Student: Which surface of BioV, the Helicobacter pimelyl-ACP methyl ester esterase, does this 71-residue minibinder cover?

The target is: MVGRYFSGFGFQGEAWLFEWILKPCGLYDVAGFSYGAICALEYIYGQVKQGKRTQRLILIAPCMLAHKSQAFKNLQLKAYQQNPQAYMQAFFEKIGWNALLAQDPSLARYAHLGSLQDLQTLLNYHYDPQKLEFLCDQGVRLEVFIGLEDAIMDAKALCAFFRDYGCVWQFKGANHLLIKAKK

The starting binder is: MEVPEKEEAKIELLIVLEELKEELGGDPDTMVELFDIMREVALEGDPEAIEEIIEALREFLREVKEERERQ

Predicted structure:
């Protein structure tokens, strides 16, 4: 049982999606999905700074979008502000969530509208190399899970960035949810 | 024939979206789908909301054109 899990943008209670990753985790492991990867990193950094026991940081399809232009970011924020429901429907389509909903509509209970401020954080967060190096120096093991067909994130850029700080698992054919499309 | 102010804003939005789509080569990864979504989002808004979206799209279009010219 993972000690702490942070949900992705637009989700609440969805950790079961990643049980195959989280099942071997223990009390001192921290995990985050997508936007939740940002939250997980900041959380475990604070824990280690306080001298609390930690073991692994698990990042599932982490969001890394700070390099996008200000115009791109402003466009996302204005669209979300004007109609957050329509924005999330499109987001859910791109990440592969709607395919799961088509098979089991009860999964809609895991959808949770995020705040505009959360979206601002997601778009602008810079993963601080000094924080990651500090975590490594303190013995925290970084494990990153990336789908190579992720429609939201540049999988190659994610791999190149995180490989200096820990283990990076790459999943051929997998989307943002780490699910392979049926053939 | 009189075109309402809101209808004029919608027409302008569609024009800007087509210009951006052409600049990006018609089928850029995530950008084409985002533009379709932006069209749906804006069409439910009042004229001021639609104009804000148009301004953001024109700013992005300028950036795309500048990036291409640097190559």
């Amino acid at each position: 049982m993972v000690g702490r899990y942070f949900s992705g943008f637009g989700f609440q209670g969805e950790a079961w999606l990643f049980e195959w990753i989280l099942k071997p985790c223990g009390l001192y492991d921290v995990a985050g999905f997508s936007y939740g990867a940002i939250c997980a990193l900041e959380y475990i950094y604070g824990q280690v700074k306080q001298g609390k026991r930690t073991q692994r940081l698990i990042l599932i399809a982490p969001c890394m979008l700070a390099h996008k232009s200000q115009a791109f970011k402003n466009l996302q924020l204005k669209a979300y502000q004007q109609n957050p429901q329509a924005y999330m429907q499109a987001f859910f389509e791109k990440i592969g969530w709607n395919a799961l909903l088509a098979q089991d509509p009860s999964l809609a209970r895991y959808a949770h509208l995020g705040s505009l401020q959360d979206l601002q954080t997601l778009l602008n967060y810079h993963y601080d190399p000094q924080k990651l190096e500090f975590l490594c120096d303190q013995g925290v093991r970084l494990e990153v899970f990336i789908g190579l067909e992720d429609a939201i994130m540049d999988a190659k850029a994610l791999c190149a960035f995180f490989r200096d700080y820990g283990c990076v698992w790459q999943f051929k054919g997998a989307n943002h949810l780490l699910i392979k499309a049926k053939k | 024939m009189e075109v309402p102010e809101k209808e004029e804003a919608k027409i302008e939005l569609l024009i800007v979206l087509e210009e951006l789509k052409e600049e990006l080569g018609g089928d850029p990864d995530t950008m084409v789908e985002l533009f379709d979504i932006m069209r749906e989002v804006a069409l439910e808004g009042d004229p001021e909301a639609i104009e804000e979206i148009i301004e953001a799209l024109r700013e992005f279009l300028r950036e795309v054109k500048e990036e291409r010219e640097r190559q």

Tutor: The binder's second and third helices cover a mostly helical patch, including the target's Phe72, Leu75, Ala79 and Tyr87, along with Lys78 and Lys94. Every structure and binding effect here is computed, not measured. Each candidate is compared with the template, the best design so far.

Student: Would the binder substitution Glu52Leu disrupt binding?

Tutor: Yes, predicted binding suffers. Glu52, on the third helix, only grazes the target's Lys78 and Gln82. Leucine may suit those polar neighbours poorly, but this candidate has no reliable placement to inspect.

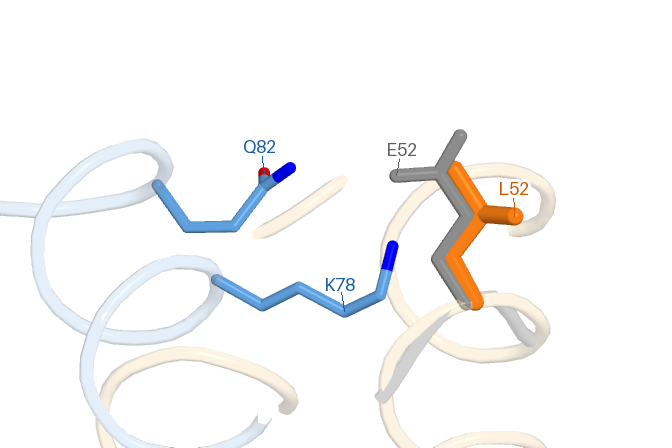
Glu52Leu, overlaid on the earlier pose near Lys78 and Gln82, with the old side chain gray, the new one orange and target residues blue. These views use one predicted model apiece and draw its polar contacts as dashes; the description keeps to bonds found in a majority of the models.

Student: Would you expect Ala49Met to help engage the target?

Tutor: No, it should hinder engagement. Ala49, also on the third helix, just brushes the target's Gln82. The methionine version docks uncertainly, so crowding is only a guess.

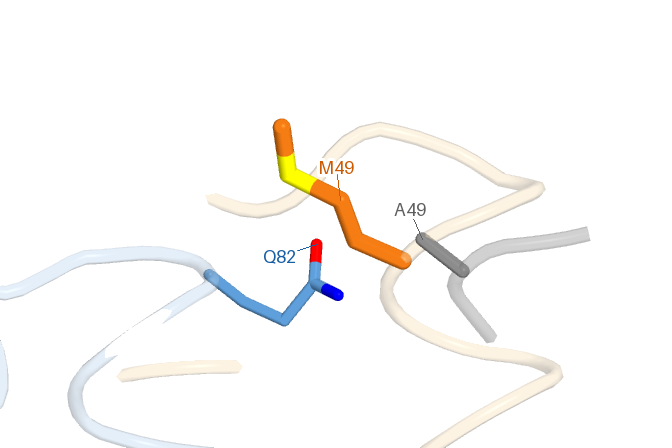
Ala49Met beside the target's Gln82.

Student: Does Glu52Arg make the binder stickier?

Tutor: No, it is predicted to be less sticky. A positive charge near the target's Lys78 could be unwelcome, though no dependable pose confirms that.

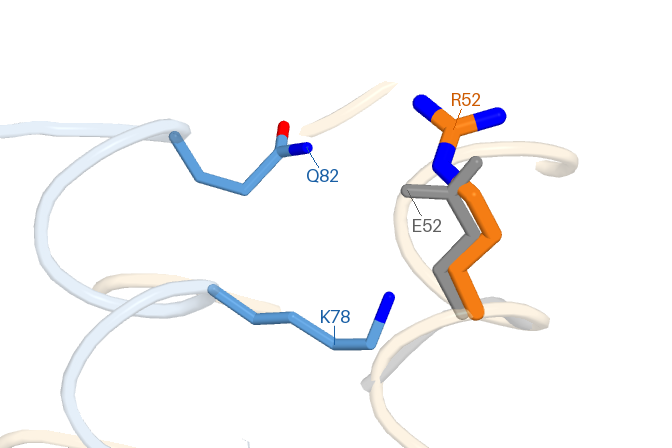
Glu52Arg, overlaid on the earlier pose near the target's Lys78 and Gln82.

Student: What would Leu34Trp do to binding strength?

Tutor: Probably strengthen it, and this becomes the template. Leu34, on the second helix, hardly reaches the target's Gln76. Tryptophan nestles against Leu65, Phe72, Gln76, Phe91 and Ile152 and hydrogen-bonds to the Ile152 backbone, apparently filling a largely hydrophobic hollow. The binder's Thr30, Glu33 and Asp36 gain contacts, while Val41, Glu44 and Ile53 give some up.

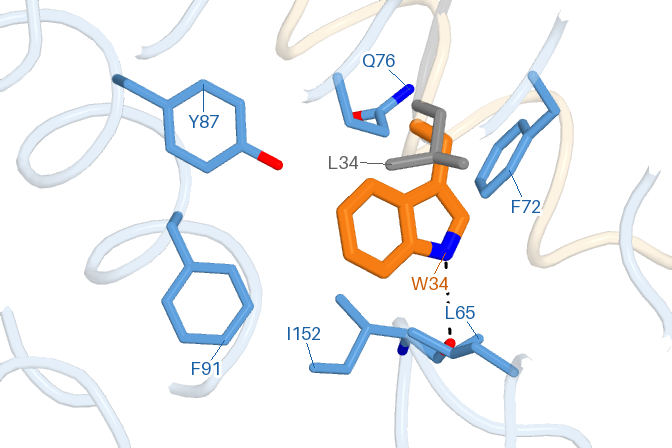
Leu34Trp among the target's Leu65, Phe72, Gln76, Phe91 and Ile152, with the old binder overlaid on the new pose.

Student: How does Ala49Ser affect affinity?

Tutor: Predicted affinity decreases. In this template, Ala49 touches the target's Gln82 and hydrogen-bonds to it through the binder's backbone. Serine keeps the touch but loses the bond, and the binder's Asp36 and Ile53 lose contact with Lys94 and Ala79, respectively.

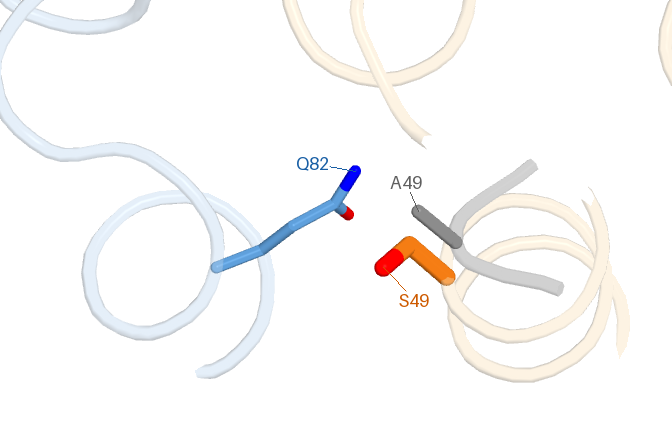
Ala49Ser next to the target's Gln82.

Student: Would Val41Trp disrupt binding?

Tutor: Yes, in the prediction it does. Val41, on the second helix, sits against the target's Ala79, Ala86 and Tyr87. Tryptophan yields no trustworthy pose, perhaps because it outgrows that space.

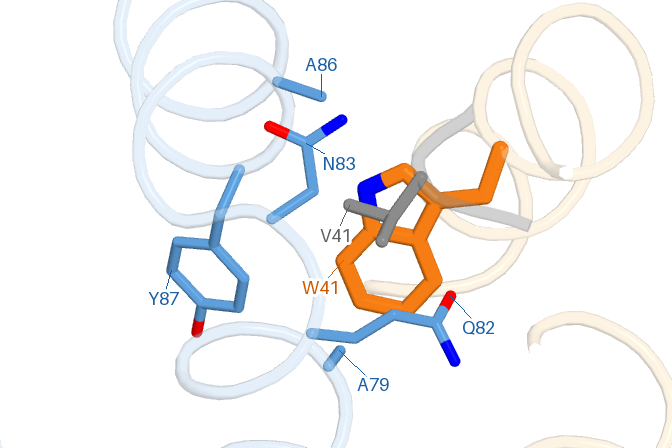
Val41Trp, overlaid on the earlier pose near the target's Ala79, Ala86 and Tyr87.

Student: Should Leu57Gln help engagement?

Tutor: No, it should hinder it severely. The binder's Leu57, on the third helix, meets the target's Leu75. With glutamine the docking becomes uncertain, plausibly because a polar amide replaces a hydrophobic partner.

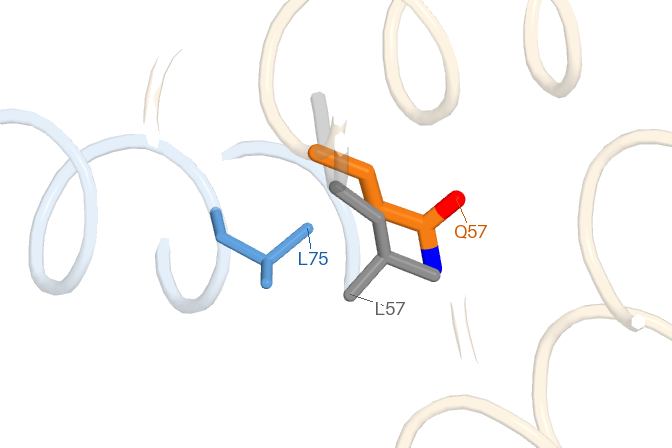
Leu57Gln beside the target's Leu75.

Student: Does Glu33Tyr + Leu57Val make it stickier?

Tutor: No, less sticky by prediction, with no settled pose. Tyrosine cannot make Glu33's salt bridge to the target's Lys94, and valine has less reach toward Leu75. Either substitution could be responsible.

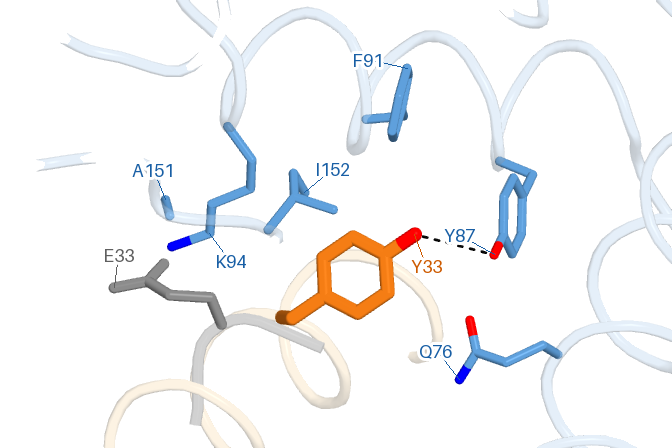
Glu33Tyr with target residues including Lys94 and Ala151.

Student: What do you expect from Glu63Trp?

Tutor: Probably weaker binding. Glu63, on the third helix, hydrogen-bonds to the target's Ser69 and the backbone of Ala71, whereas tryptophan merely rests against Ser69. The binder's Phe60 gains Leu75 and its Met38 loses Tyr87, but the missing hydrogen bonds seem the likelier cause.

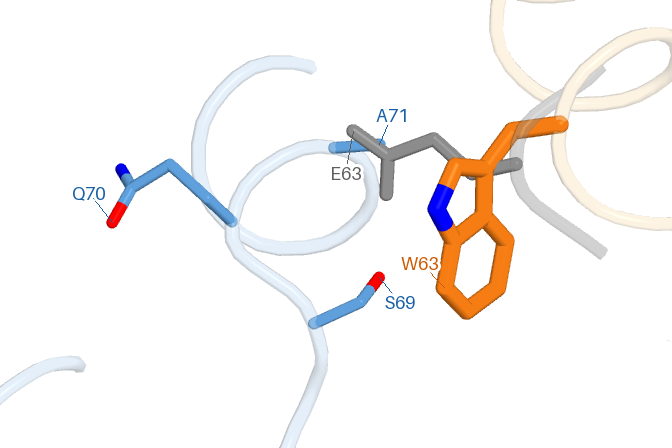
Glu63Trp near the target's Ser69, Gln70 and Ala71.

Student: What is the effect of Glu44Tyr on affinity?

Tutor: Computed affinity falls sharply. Glu44, on the second helix, leans on the target's Ala86, and the tyrosine version cannot be placed reliably. That modest contact does not explain so large a drop.

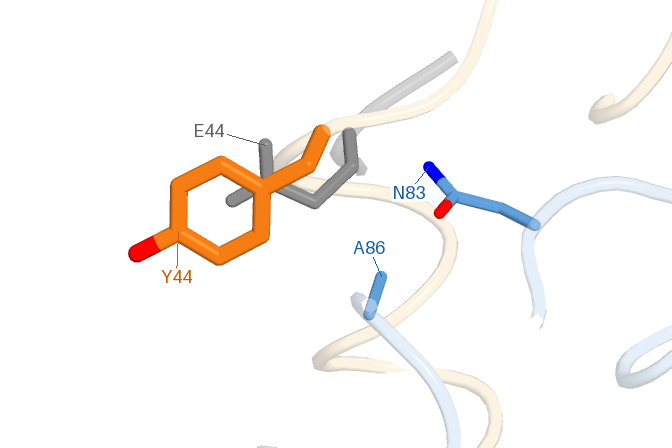
Glu44Tyr near the target's Asn83 and Ala86.

Student: Would Glu33Asn disrupt binding?

Tutor: No, it greatly enhances predicted binding and becomes the template. Asparagine still touches the target's Lys94 and Ala151, trades the salt bridge for a hydrogen bond to Lys94, and adds another to the Ala151 backbone. A shorter polar side chain seems to fit better between the target's helix and loop.

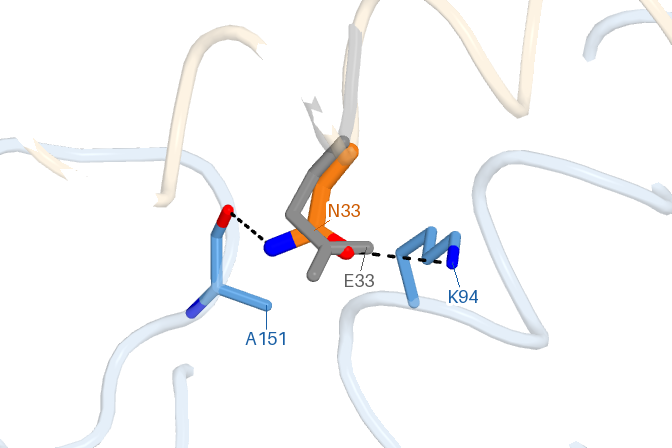
Glu33Asn with the target's Lys94 and Ala151.

Student: Would Asp29Glu + Thr30Val help engagement?

Tutor: No, the pair should hinder it. Binder position 29 makes no lasting contact either way. Thr30 lies along the target's Ala151, Ile152 and Met153, and valine keeps only the latter two. That loss may matter, but neither substitution appears alone.

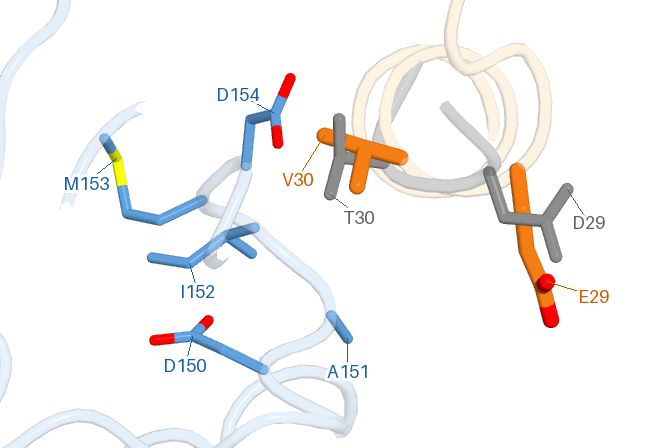
Asp29Glu + Thr30Val by the target's Ala151, Ile152 and Met153.

Student: Does Met31Glu + Trp34Tyr make it stickier?

Tutor: No, it is predicted to be about equally sticky, so the template stays. Binder position 31 swaps contact with the target's Phe72 for a salt bridge to Lys68. Tyrosine loses Leu65 but retains Phe72, Gln76, Ile152 and the backbone hydrogen bond. Both could be neutral, or they could cancel.

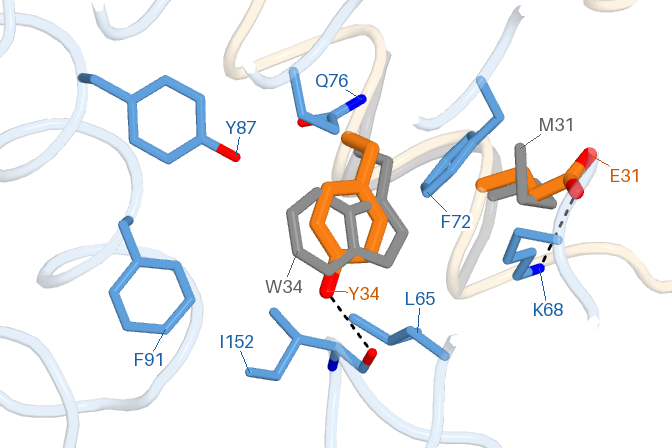
Met31Glu + Trp34Tyr near the target's Leu65, Lys68, Phe72 and Ile152.

Student: What would Asn33Ser + Trp34Tyr do to binding strength?

Tutor: Probably strengthen it, and both enter the template. Serine keeps the hydrogen bond to the target's Ala151 backbone and still touches Lys94, though without bonding to it. Tyrosine gives up Leu65 and Gln76 but holds Phe72, Ile152 and the bond to the Ile152 backbone. Fewer contacts do not explain a gain, and neither substitution can take sole credit.

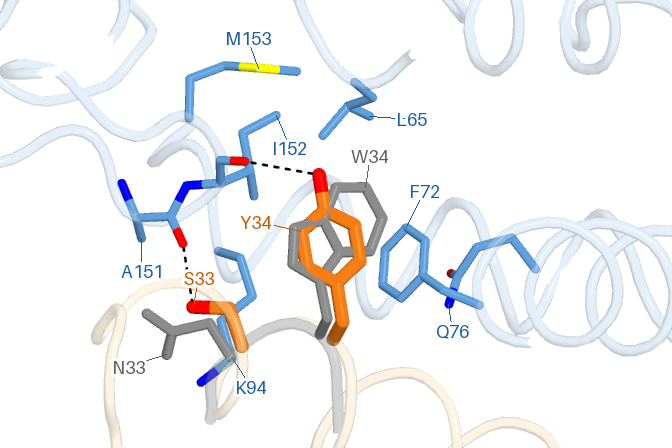
Asn33Ser + Trp34Tyr near the target's Phe72, Lys94, Ala151 and Ile152.

Student: How does Glu52Gln affect affinity?

Tutor: There is no discernible predicted effect, and Glu52 stays. It now hydrogen-bonds to the target's Gln82, while glutamine only skims Lys78 and Gln82. Given leucine and arginine earlier, a polar side chain without positive charge may be enough here.

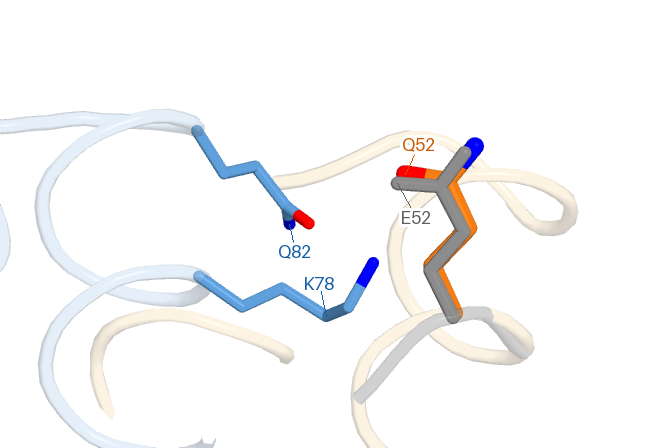
Glu52Gln near the target's Lys78 and Gln82.

Student: Would Asp36Gln + Leu57Met disrupt binding?

Tutor: Yes, predicted binding is badly disrupted. Asp36's salt bridge to the target's Lys94 becomes a hydrogen bond. Methionine still meets Leu75, and the binder's Met31 picks up Lys68. The lost charge pair is a suspect, but every candidate replacing Leu57 fares worse too, so the blame cannot be divided.

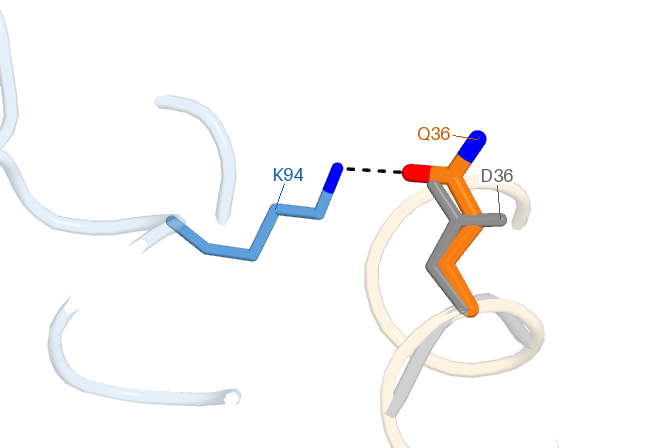
Asp36Gln beside the target's Lys94.

Student: Would you expect Val41Ala to help engagement?

Tutor: No, it should hinder it greatly. Alanine abandons the target's Ala79, Ala86 and Tyr87 and touches Gln82 instead. The binder's Ser33 and Tyr34 lose their hydrogen bonds to the target's backbone and Thr30 loses Ile152, despite new contacts from Met31, Glu52 and Phe60. Since tryptophan also fares worse, valine's size may be what seats this helix.

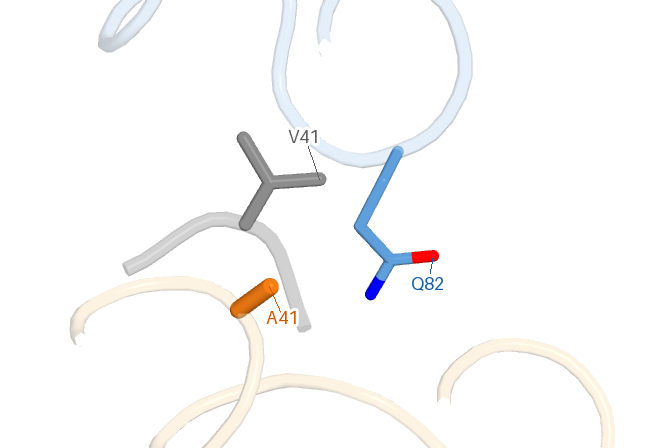
Val41Ala near the target's Gln82, with the old binder overlaid on the new pose.

Student: Which design is best overall?

Tutor: The one carrying Glu33Ser + Leu34Tyr, with a confidently modelled interface and much stronger predicted binding than the start.

Its sequence is: MEVPEKEEAKIELLIVLEELKEELGGDPDTMVSYFDIMREVALEGDPEAIEEIIEALREFLREVKEERERQ

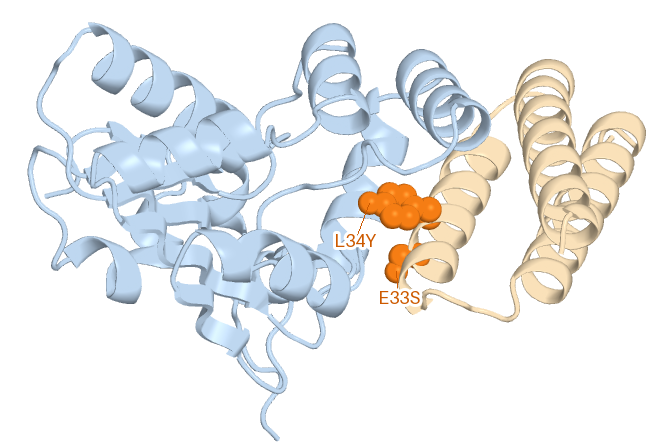
The final complex, with the target pale blue, the binder pale orange and side chains that differ from the start as orange spheres.

Student: So what does this target want from a binder?

Tutor: The predictions favor a short polar residue at binder position 33 and an aromatic hydrogen-bond donor at 34, engaging the backbone of the target's Ala151 and Ile152. They favor keeping Val41 against Ala79, Ala86 and Tyr87, and Leu57 against Leu75. The binder's Met31, Ile37, Met38, Ile53 and Phe60 complete the hydrophobic face, though their individual contributions are untested.

Around that face, they favor alanine at 49, glutamate or glutamine at 52, Glu63 bonding to the target's Ser69 and, less certainly, Asp36 paired with Lys94. They disfavor large aromatics at 41, 44 and 63, shrinking 41 to alanine, methionine or serine at 49, leucine or arginine at 52, and polar glutamine at 57.